# Mutational analysis of a nanobody against a fungal NAD(P)-binding domain

The starting design was a 114-residue nanobody seated across helix ends, loops and strand edges of an NAD(P)-binding domain-containing protein from Sordariomycetes. All structures and binding effects described here were computed, and none was measured.

Target sequence: MSTVLVAGGTGSIGRAIVEALVEQGKFKVTVLGRKSNAELEERLGARVIATDYGTVDGLVSILEENKVDTVISALGGLAPPDAEKALIHAAEASSVTRRFIPSVFGVKYRPEYA

Starting nanobody: QVQLVESGGGLVQAGGSLRLSCAASGSISRIYYMGWYRQAPGKQRELVAAINGKGIINYADSVKGRFTLSRDNAKNTVYLQMNSLKPEDTAVYYCNVDDNEDYWGQGTQVTVSS

In silico complex, binder last:
């Protein structure tokens, strides 16, 4: 079962993506958010990893340790500066990550990730 | 630490039935996924059936209608009822539990003779 990671999955759009993936039941779902707690994880049905998106290497470690195949970005305008850029670089560097789906708020075409 | 105890494997004639059991114990926080994978000689490990934290069950196409996954949440135990067994179901069956970490059982052999 492939692992999908949703960055910004605790925000309103990100939660909808997470809930849809969990309801499909075809993926292991992991969430990146600013905070994690047991109530949020129970509501989502998915593990939440807290991150500040501070370094590419830190994000690579998260992706590799959790065997993340696919990253979906739901990062919006309230995300830390350069967070999506750092996540893209981390997905490129990760030995296990094969796909990156960019944010619907600022979609950028990346054919090497599709 | 989480420990997994698998049971119920064995040798059975084609058309027969087996029931696998996997009990998780130890320092369990939240189980996001429980289920079964299998690996036949010379093949990659493949999903058989898994249940997520919302109770959604995913079956491999090759086992749908023949295998039934069920869970006893009070005992942190999952069961795989395998009916109408075929020689191609011969494999080592591994219990998998995702509780902040990915835990695997030692595997139990299922052999289906013609």
């Amino acid at each position: 079962m492939s692992t999908v990671l949703v960055a910004g999955g605790t925000g309103s759009i990100g939660r909808a993506i997470v809930e849809a993936l969990v309801e499909q039941g075809k993926f292991k779902v992991t969430v990146l958010g600013r905070k994690s707690n047991a109530e949020l994880e129970e509501r989502l049905g998915a593990r939440v990893i807290a991150t500040d998106y501070g370094t590419v290497d830190g994000l690579v470690s998260i992706l590799e340790e959790n065997k993340v195949d696919t990253v979906i970005s739901a990062l919006g305008g309230l995300a830390p500066p350069d967070a999506e850029k750092a996540l893209i670089h981390a997905a490129e560097a990760s030995s296990v990550t094969r796909r990156f789906i960019p944010s619907v708020f600022g979609v950028k075409y990346r054919p090497e990730y599709a | 630490q989480v420990q997994l105890v698998e049971s119920g494997g064995g040798l059975v004639q084609a058309g027969g039935s087996l029931r696998l059991s996997c009990a998780a114990s130890g320092s369990i926080s939240r189980i996001y996924y429980m289920g079964w994978y299998r690996q036949a000689p010379g093949k990659q490990r493949e999903l058989v059936a898994a249940i997520n934290g919302k109770g959604i069950i995913n079956y491999a196409d090759s086992v749908k209608g023949r295998f039934t996954l069920s869970r006893d949440n009070a005992k942190n135990t999952v069961y795989l009822q395998m009916n109408s067994l075929k020689p191609e179901d011969t494999a080592v069956y591994y219990c998998n539990v995702d509780d902040n970490e990915d835990y695997w059982g030692q595997g139990t052999q299922v052999t289906v003779s013609s």

Numbering is sequential along each chain and follows no antibody scheme. Target residues are marked as such, and all others belong to the nanobody.

In CDR1, R30 and Y32 met target E42 and E41, while Y33 lay against target M1, F27 and K28. CDR2 covered the region from target V22 to K26, with K54 reaching the backbone of target E42 and R43. CDR3 engaged target K28 and R47, and framework residues Y37 and L47 touched target M1. Each mutant was compared with its parent, the best design up to that point.

## R30K/Y32S/N96S

R30 formed a salt bridge with target E42, Y32 hydrogen-bonded to target E41, and N96 to target K28. Predicted binding was weaker in the mutant. K30 kept only packing, neither serine held a contact, and D102 lost its salt bridge to target K28. New packing by I31 apparently could not offset these losses.

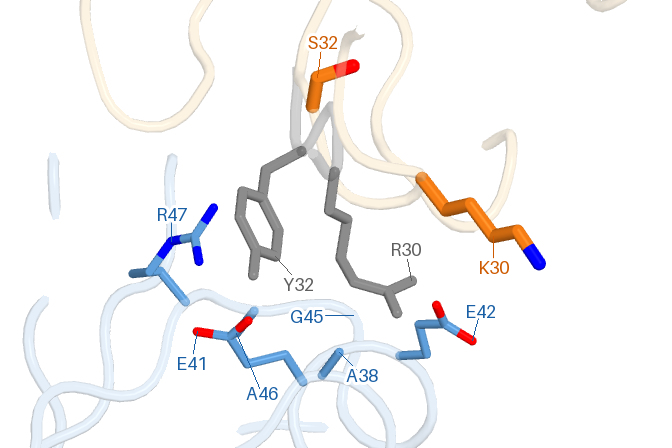
R30K and Y32S near target E41, E42 and R47, with old side chains gray, new ones orange and target residues blue. Dashes in these pictures mark polar contacts in a single prediction; the text goes by what most predictions agree on, which may be fewer bonds.

## R30T/Y32K/E101Q

Besides their bonds to the target glutamates, R30 bonded to the backbone of target A38 and Y32 rested on target A46 and R47; E101 only grazed target R47. The combination was predicted to be neutral, and the parent was retained. T30 and Q101 made no lasting contact, while K32 and N100 leaned on target R47. The polar bonds of R30 and Y32 thus appeared dispensable in this setting.

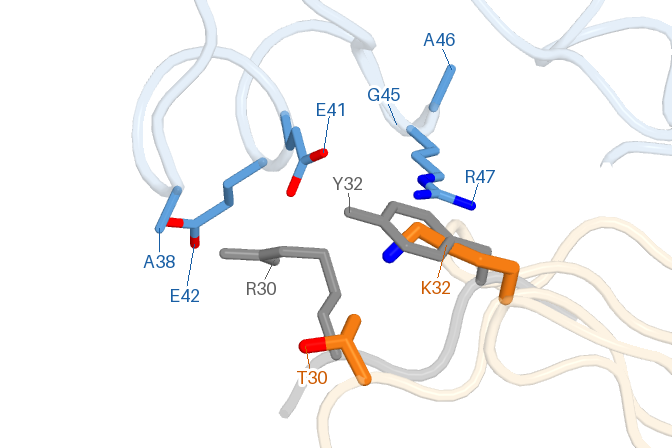
Y32K and R30T beside target A38, E41, E42 and R47.

## Y33E/N58Q/N100K

Y33 supplemented its packing with bonds to the backbone of target F27 and V29, N58 touched target K26, and the N100 backbone bonded to target R47. The modelled interface deteriorated sharply, leaving no reliable placement for the nanobody. Exchanging a central aromatic ring for a carboxylate, which is costly to bury, was a plausible cause, although it was not tested alone.

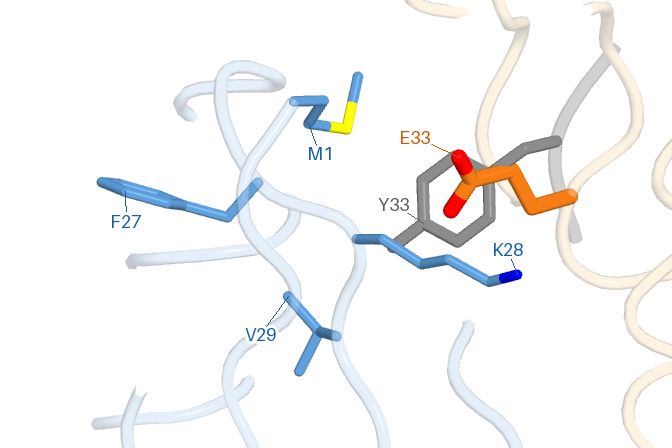
Y33E among target M1, F27, K28 and V29.

## R30Y/N100Q/D102Q

These mutations replaced the salt-bridge partners of target E42 and K28, along with the asparagine beside target R47. Computed binding went down. Y30 still lay against target E42, but both glutamines made only marginal contact. Since an earlier mutant had tolerated losing R30, the missing charge pair between D102 and target K28 seemed the likelier cause.

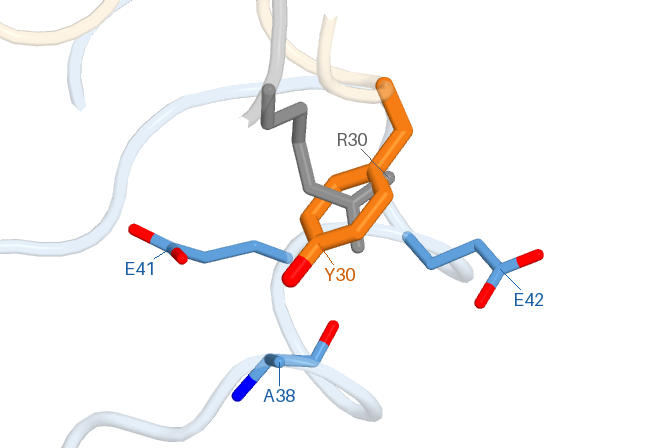
R30Y near target A38, E41 and E42, with the parent laid onto the mutant's pose.

## R30G/N52Q/N58D

In the parent, R30 engaged target A38 and E42, N52 bonded to the backbone of target V22, and N58 lay against target K26. The mutations were predicted to be strongly deleterious, and no dependable pose emerged. Backbone hydrogen bonds demand precise geometry, so the longer Q52 may have fitted poorly, though the flexible glycine or the new charge could also have contributed.

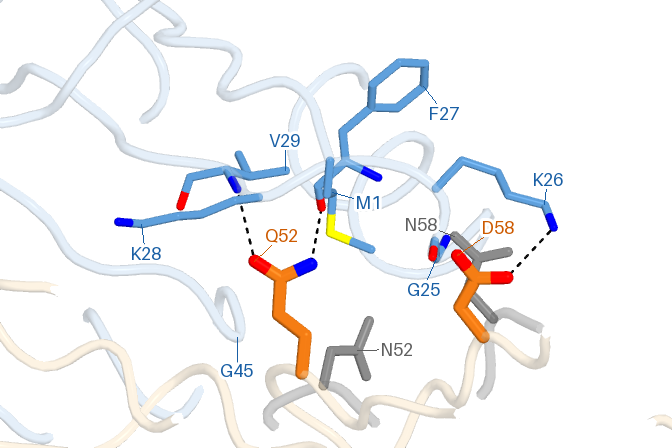
N52Q and N58D with target G25, K26, F27 and G45.

## Y33W/I56V

Y33 sat on target M1, F27 and K28, and I56 on target E23 and G25. The modelled interface improved, and this mutant became the parent. W33 extended the packing to target G25 and kept the bond to the backbone of target F27, though not to target V29. V56 preserved the isoleucine's contacts, and N58 now bonded to the backbone of target G25. The broader indole probably covered this loop better, although the two mutations were not separated.

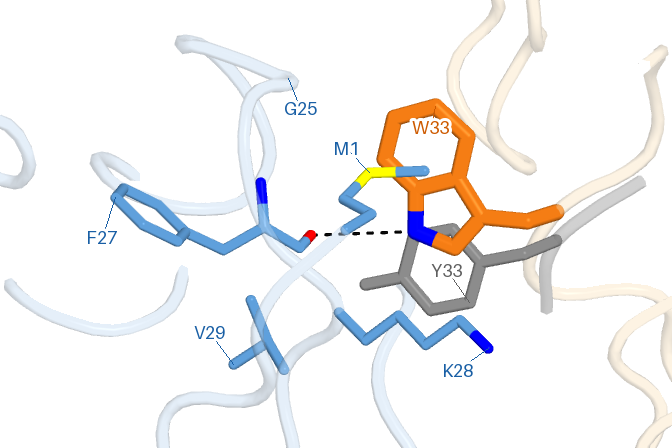
Y33W against target M1, G25, F27 and K28.

## N58D/D98E/N100R

N58 bonded to the backbone of target G25, D98 rested against target K28, and N100 brushed target R47. Predicted binding was far weaker, with no trustworthy pose. Aspartate lacks the amide that can donate a hydrogen bond to a backbone carbonyl, and R100 may have been repelled by target R47.

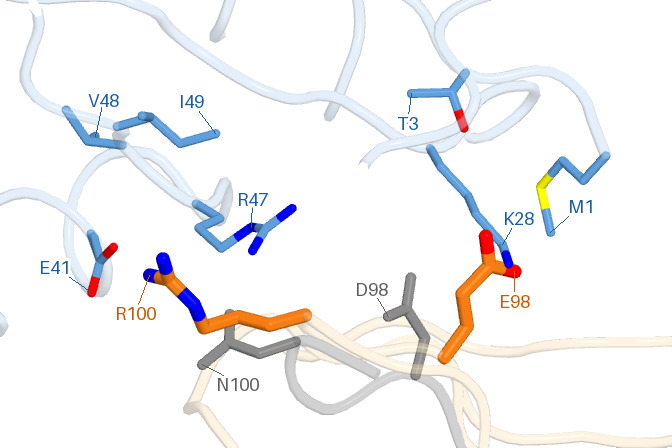
D98E and N100R near target K28, E41 and R47, with the mutant laid onto the parent's pose.

## D98H/N100D

This pair altered only the CDR3 residues facing target K28 and R47. Computed binding fell steeply. Yet H98 still contacted target K28, the D100 backbone bonded to target R47, and N58 gained packing. The contacts did not explain the result.

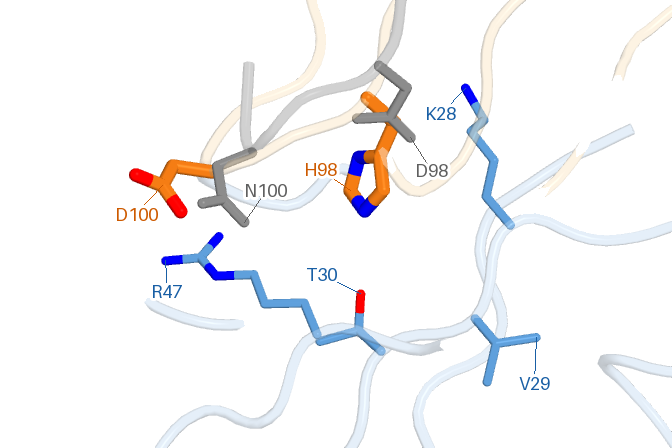
D98H and N100D beside target K28 and R47.

## Y32M/K54M/N100Y

Y32 covered target G45, A46 and R47, K54 bonded to the backbone of target E42 and R43, and N100 lay at the fringe of target R47. The modelled interface deteriorated greatly. Both methionines retained some packing and Y100 gained a bond to target E41, but the backbone bonds made by K54 and W33 disappeared. A positive side chain suits the exposed carbonyls at a helix's C-terminal end, and methionine probably could not fill that role.

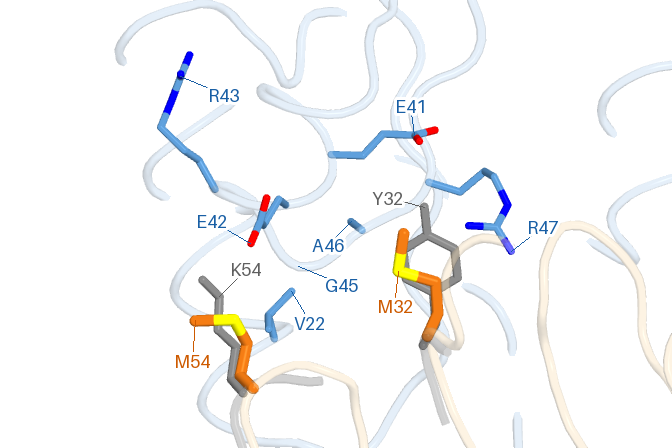
Y32M and K54M with target V22, E42, R43 and R47.

## A50I/D98T

A50 scarcely reached target M1, and D98 lay against target K28. The pair was predicted to be highly deleterious. I50 and T98 contacted those same residues, but W33 lost its bond to target F27 and Y32 its contact with target G45. Added bulk at position 50 may have displaced the nearby tryptophan.

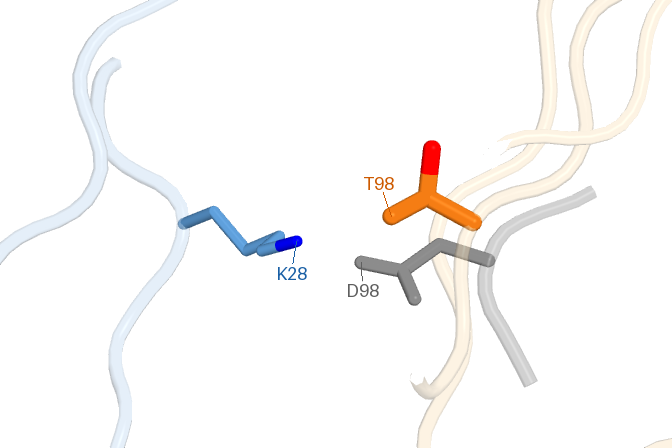
D98T next to target K28.

## S29R/Y32F/G55S

Neither S29 nor G55 had a stable target contact, whereas Y32 spanned target G45, A46 and R47. Computed binding went up, and all three mutations were carried forward. F32 kept that packing and added target E41, which R29 also approached, while S55 remained out of contact. The tyrosine hydroxyl seemed unnecessary, and either the wider ring contact or a positive charge near the glutamate could have helped.

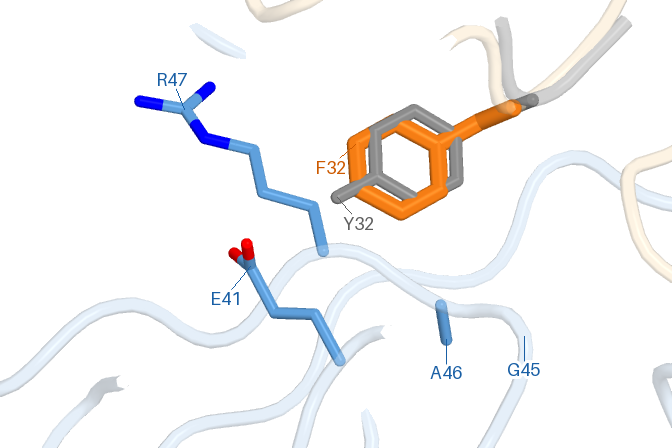
Y32F against target E41, G45, A46 and R47.

## K54F/N58Y/N100Q

All three original residues made hydrogen bonds: K54 to the backbone of target E42 and R43, N58 to that of target G25, and N100 to target R47. Predicted binding became much weaker, and the complex could not be modelled with confidence. Bulky rings were probably poor substitutes for polar groups aimed at the target backbone.

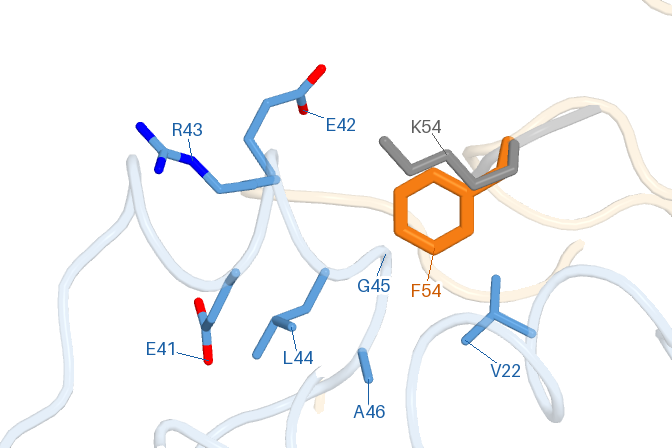
K54F near target V22, E42 and R43, with the mutant laid onto the parent's pose.

## G53S/D98H/E101K

G53 and E101 made no persistent contact, and D98 only skimmed target K28. This set was predicted to be beneficial and supplied the new parent. S53 lightly touched target G45, H98 settled against target K28, K101 stayed free, and N100 lost a hydrogen bond to target R47. These modest shifts offered no clear explanation. D98H had also appeared in a strongly deleterious pair, so its companions or background evidently mattered.

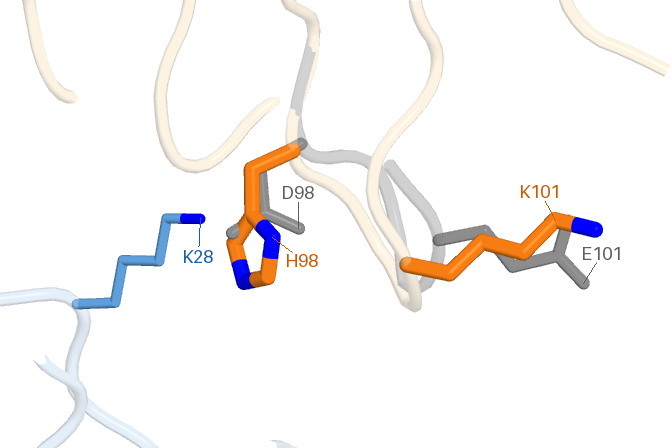
D98H and E101K shown with target K28.

## F32E/N58S/D102A

F32 lay across target E41, G45, A46 and R47, N58 bonded to target G25, and D102 paired with target K28. Computed binding dropped severely, and the pose became uncertain. A carboxylate beside target E41 would be expected to meet repulsion, while the shorter S58 and A102 probably gave up polar anchors.

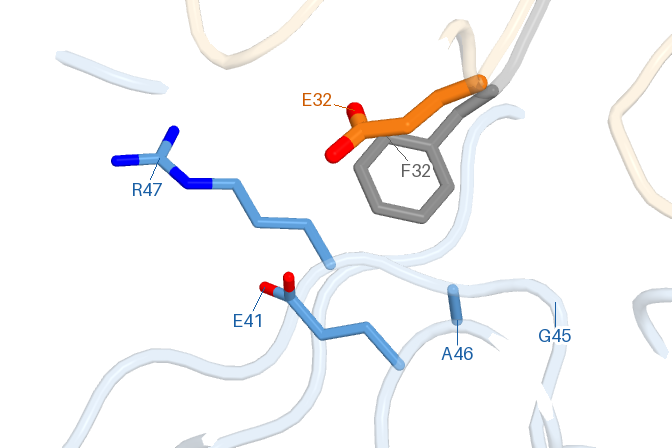
F32E near target E41, A46 and R47, with the mutant laid onto the parent's pose.

## F32L/S53N

The F32 ring reached from target E41 to R47, and S53 just met target G45. The modelled interface deteriorated. Although N53 gained a bond to the backbone of target E42, L32 no longer touched target E41, R29 lost its salt bridge to that glutamate, and R30 its bond to target A38. The ring may have helped position CDR1 against the helix.

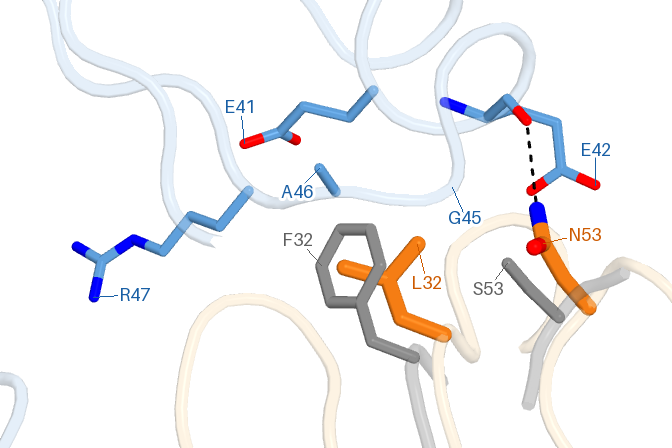
F32L and S53N beside target E41, E42 and G45.

## K54R/H98D/D99T

K54 bonded to the backbone of target E42 and R43, H98 contacted target K28, and D99 had no regular partner. Predicted binding was essentially unchanged, so the parent stayed. R54 kept both backbone bonds, suggesting that either basic residue could serve. D98 and T99 made only glancing contacts, perhaps balanced by new bonds from S53 to target G45 and from N96 to target K28.

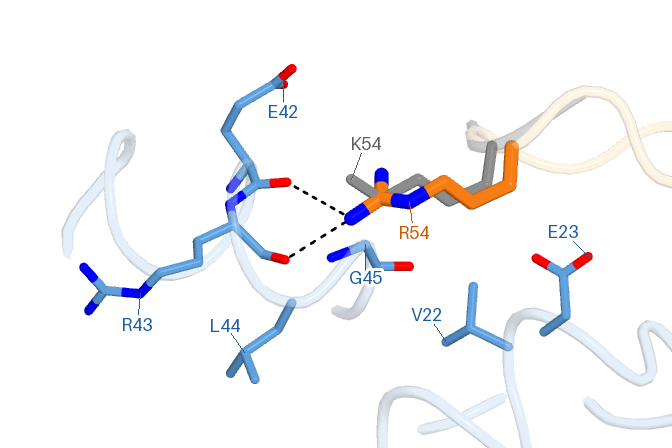
K54R with target V22, E42, R43 and G45.

## R30L/F32M/H98F

R30 engaged target A38, E41 and E42, F32 covered the adjoining patch, and H98 rested on target K28. The mutations were predicted to be deleterious. F98 maintained its contact, but L30 touched only target E41, M32 only target A46 and R47, and R29 came close to the like-charged target R47. Reduced CDR1 coverage and repulsion were both plausible causes.

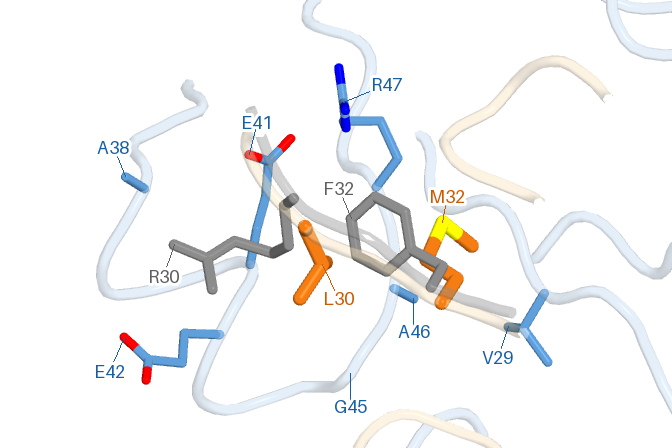
F32M and R30L near target A38, E41, E42 and R47.

## A50T/S53D/D102L

A50 and S53 made faint contact with target M1 and G45, respectively, and D102 formed the salt bridge to target K28. Computed binding went down sharply, with no credible pose remaining. Leucine could not supply the charge pair, and D53 may have been poorly suited to the carbonyls and glutamates of the nearby helix end.

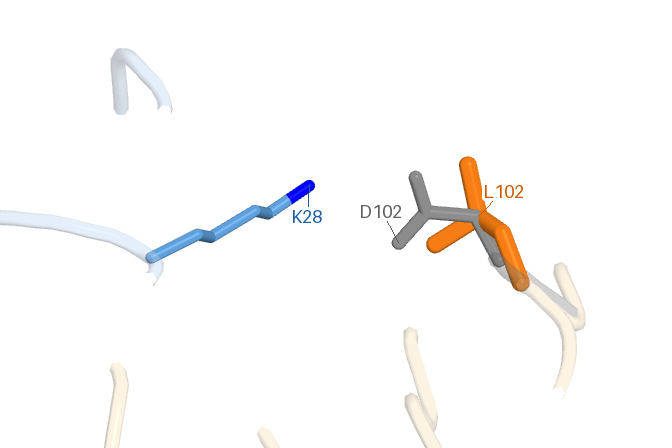
D102L beside target K28, with the mutant laid onto the parent's pose.

## R30Y/A50T/K54I

R30 lay along target A38, E41 and E42, A50 bordered target M1, and K54 held the backbone of target E42 and R43. The modelled interface deteriorated markedly. Y30 contacted target E42 and T50 target M1, while I54 rested on target V22 and E23 without the lysine's hydrogen bonds. W33 and N58 also lost their bonds to the target backbone, suggesting that added nonpolar contact could not replace this network.

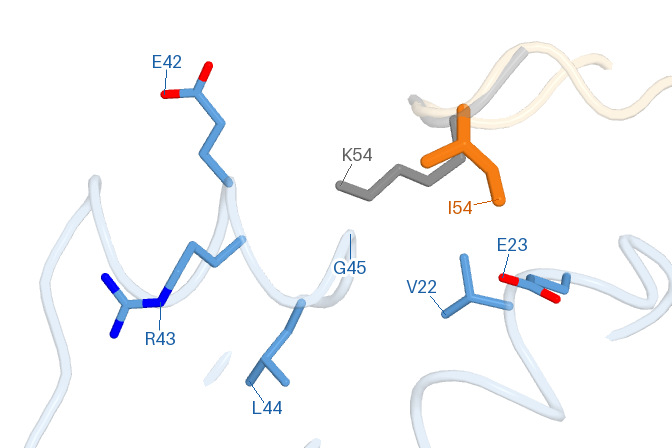
K54I among target V22, E23, E42 and R43.

## The final design and the target's preferences

The best design combined Y33W/I56V, S29R/Y32F/G55S and G53S/D98H/E101K. Its predicted binding was far stronger than that of the starting design, and its interface was modelled with confidence.

Final nanobody: QVQLVESGGGLVQAGGSLRLSCAASGSIRRIFWMGWYRQAPGKQRELVAAINSKSVINYADSVKGRFTLSRDNAKNTVYLQMNSLKPEDTAVYYCNVHDNKDYWGQGTQVTVSS

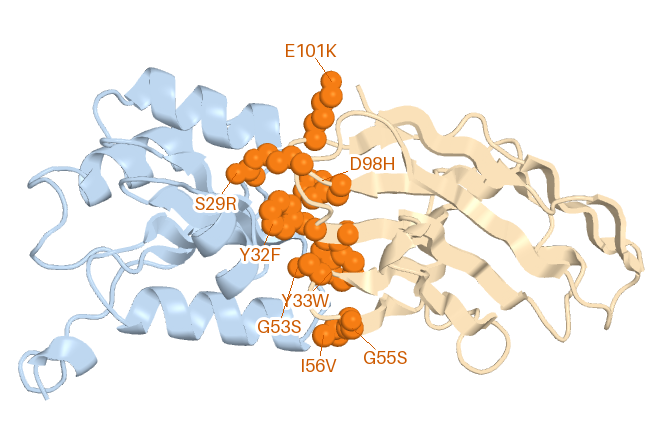
The final complex, with the target pale blue, the nanobody pale orange and side chains that differ from the start as orange spheres.

Because mutations always came in groups, the preferences of single positions remained inferences. The predictions favored an aromatic centre, with tryptophan at position 33 on target M1, G25, F27 and K28, and phenylalanine at 32 across target E41, G45, A46 and R47. Around it they favored hydrogen bonds to the target backbone, from asparagines at 52 and 58 and from lysine or arginine at 54. Complementary charges flanked this centre, with D102 paired to target K28 and R29 to target E41. Valine sufficed at 56, N100 lay against target R47, and positions 30 and 98 tolerated change in some combinations.

The predictions disfavored acidic residues at 32 or 33, hydrophobic residues at 54, and the larger side chains tried at 50. Every mutant that replaced N58 or N100, broke the D102 salt bridge, or lost the bond from W33 to the backbone of target F27 had weaker predicted binding, even when it gained contacts elsewhere.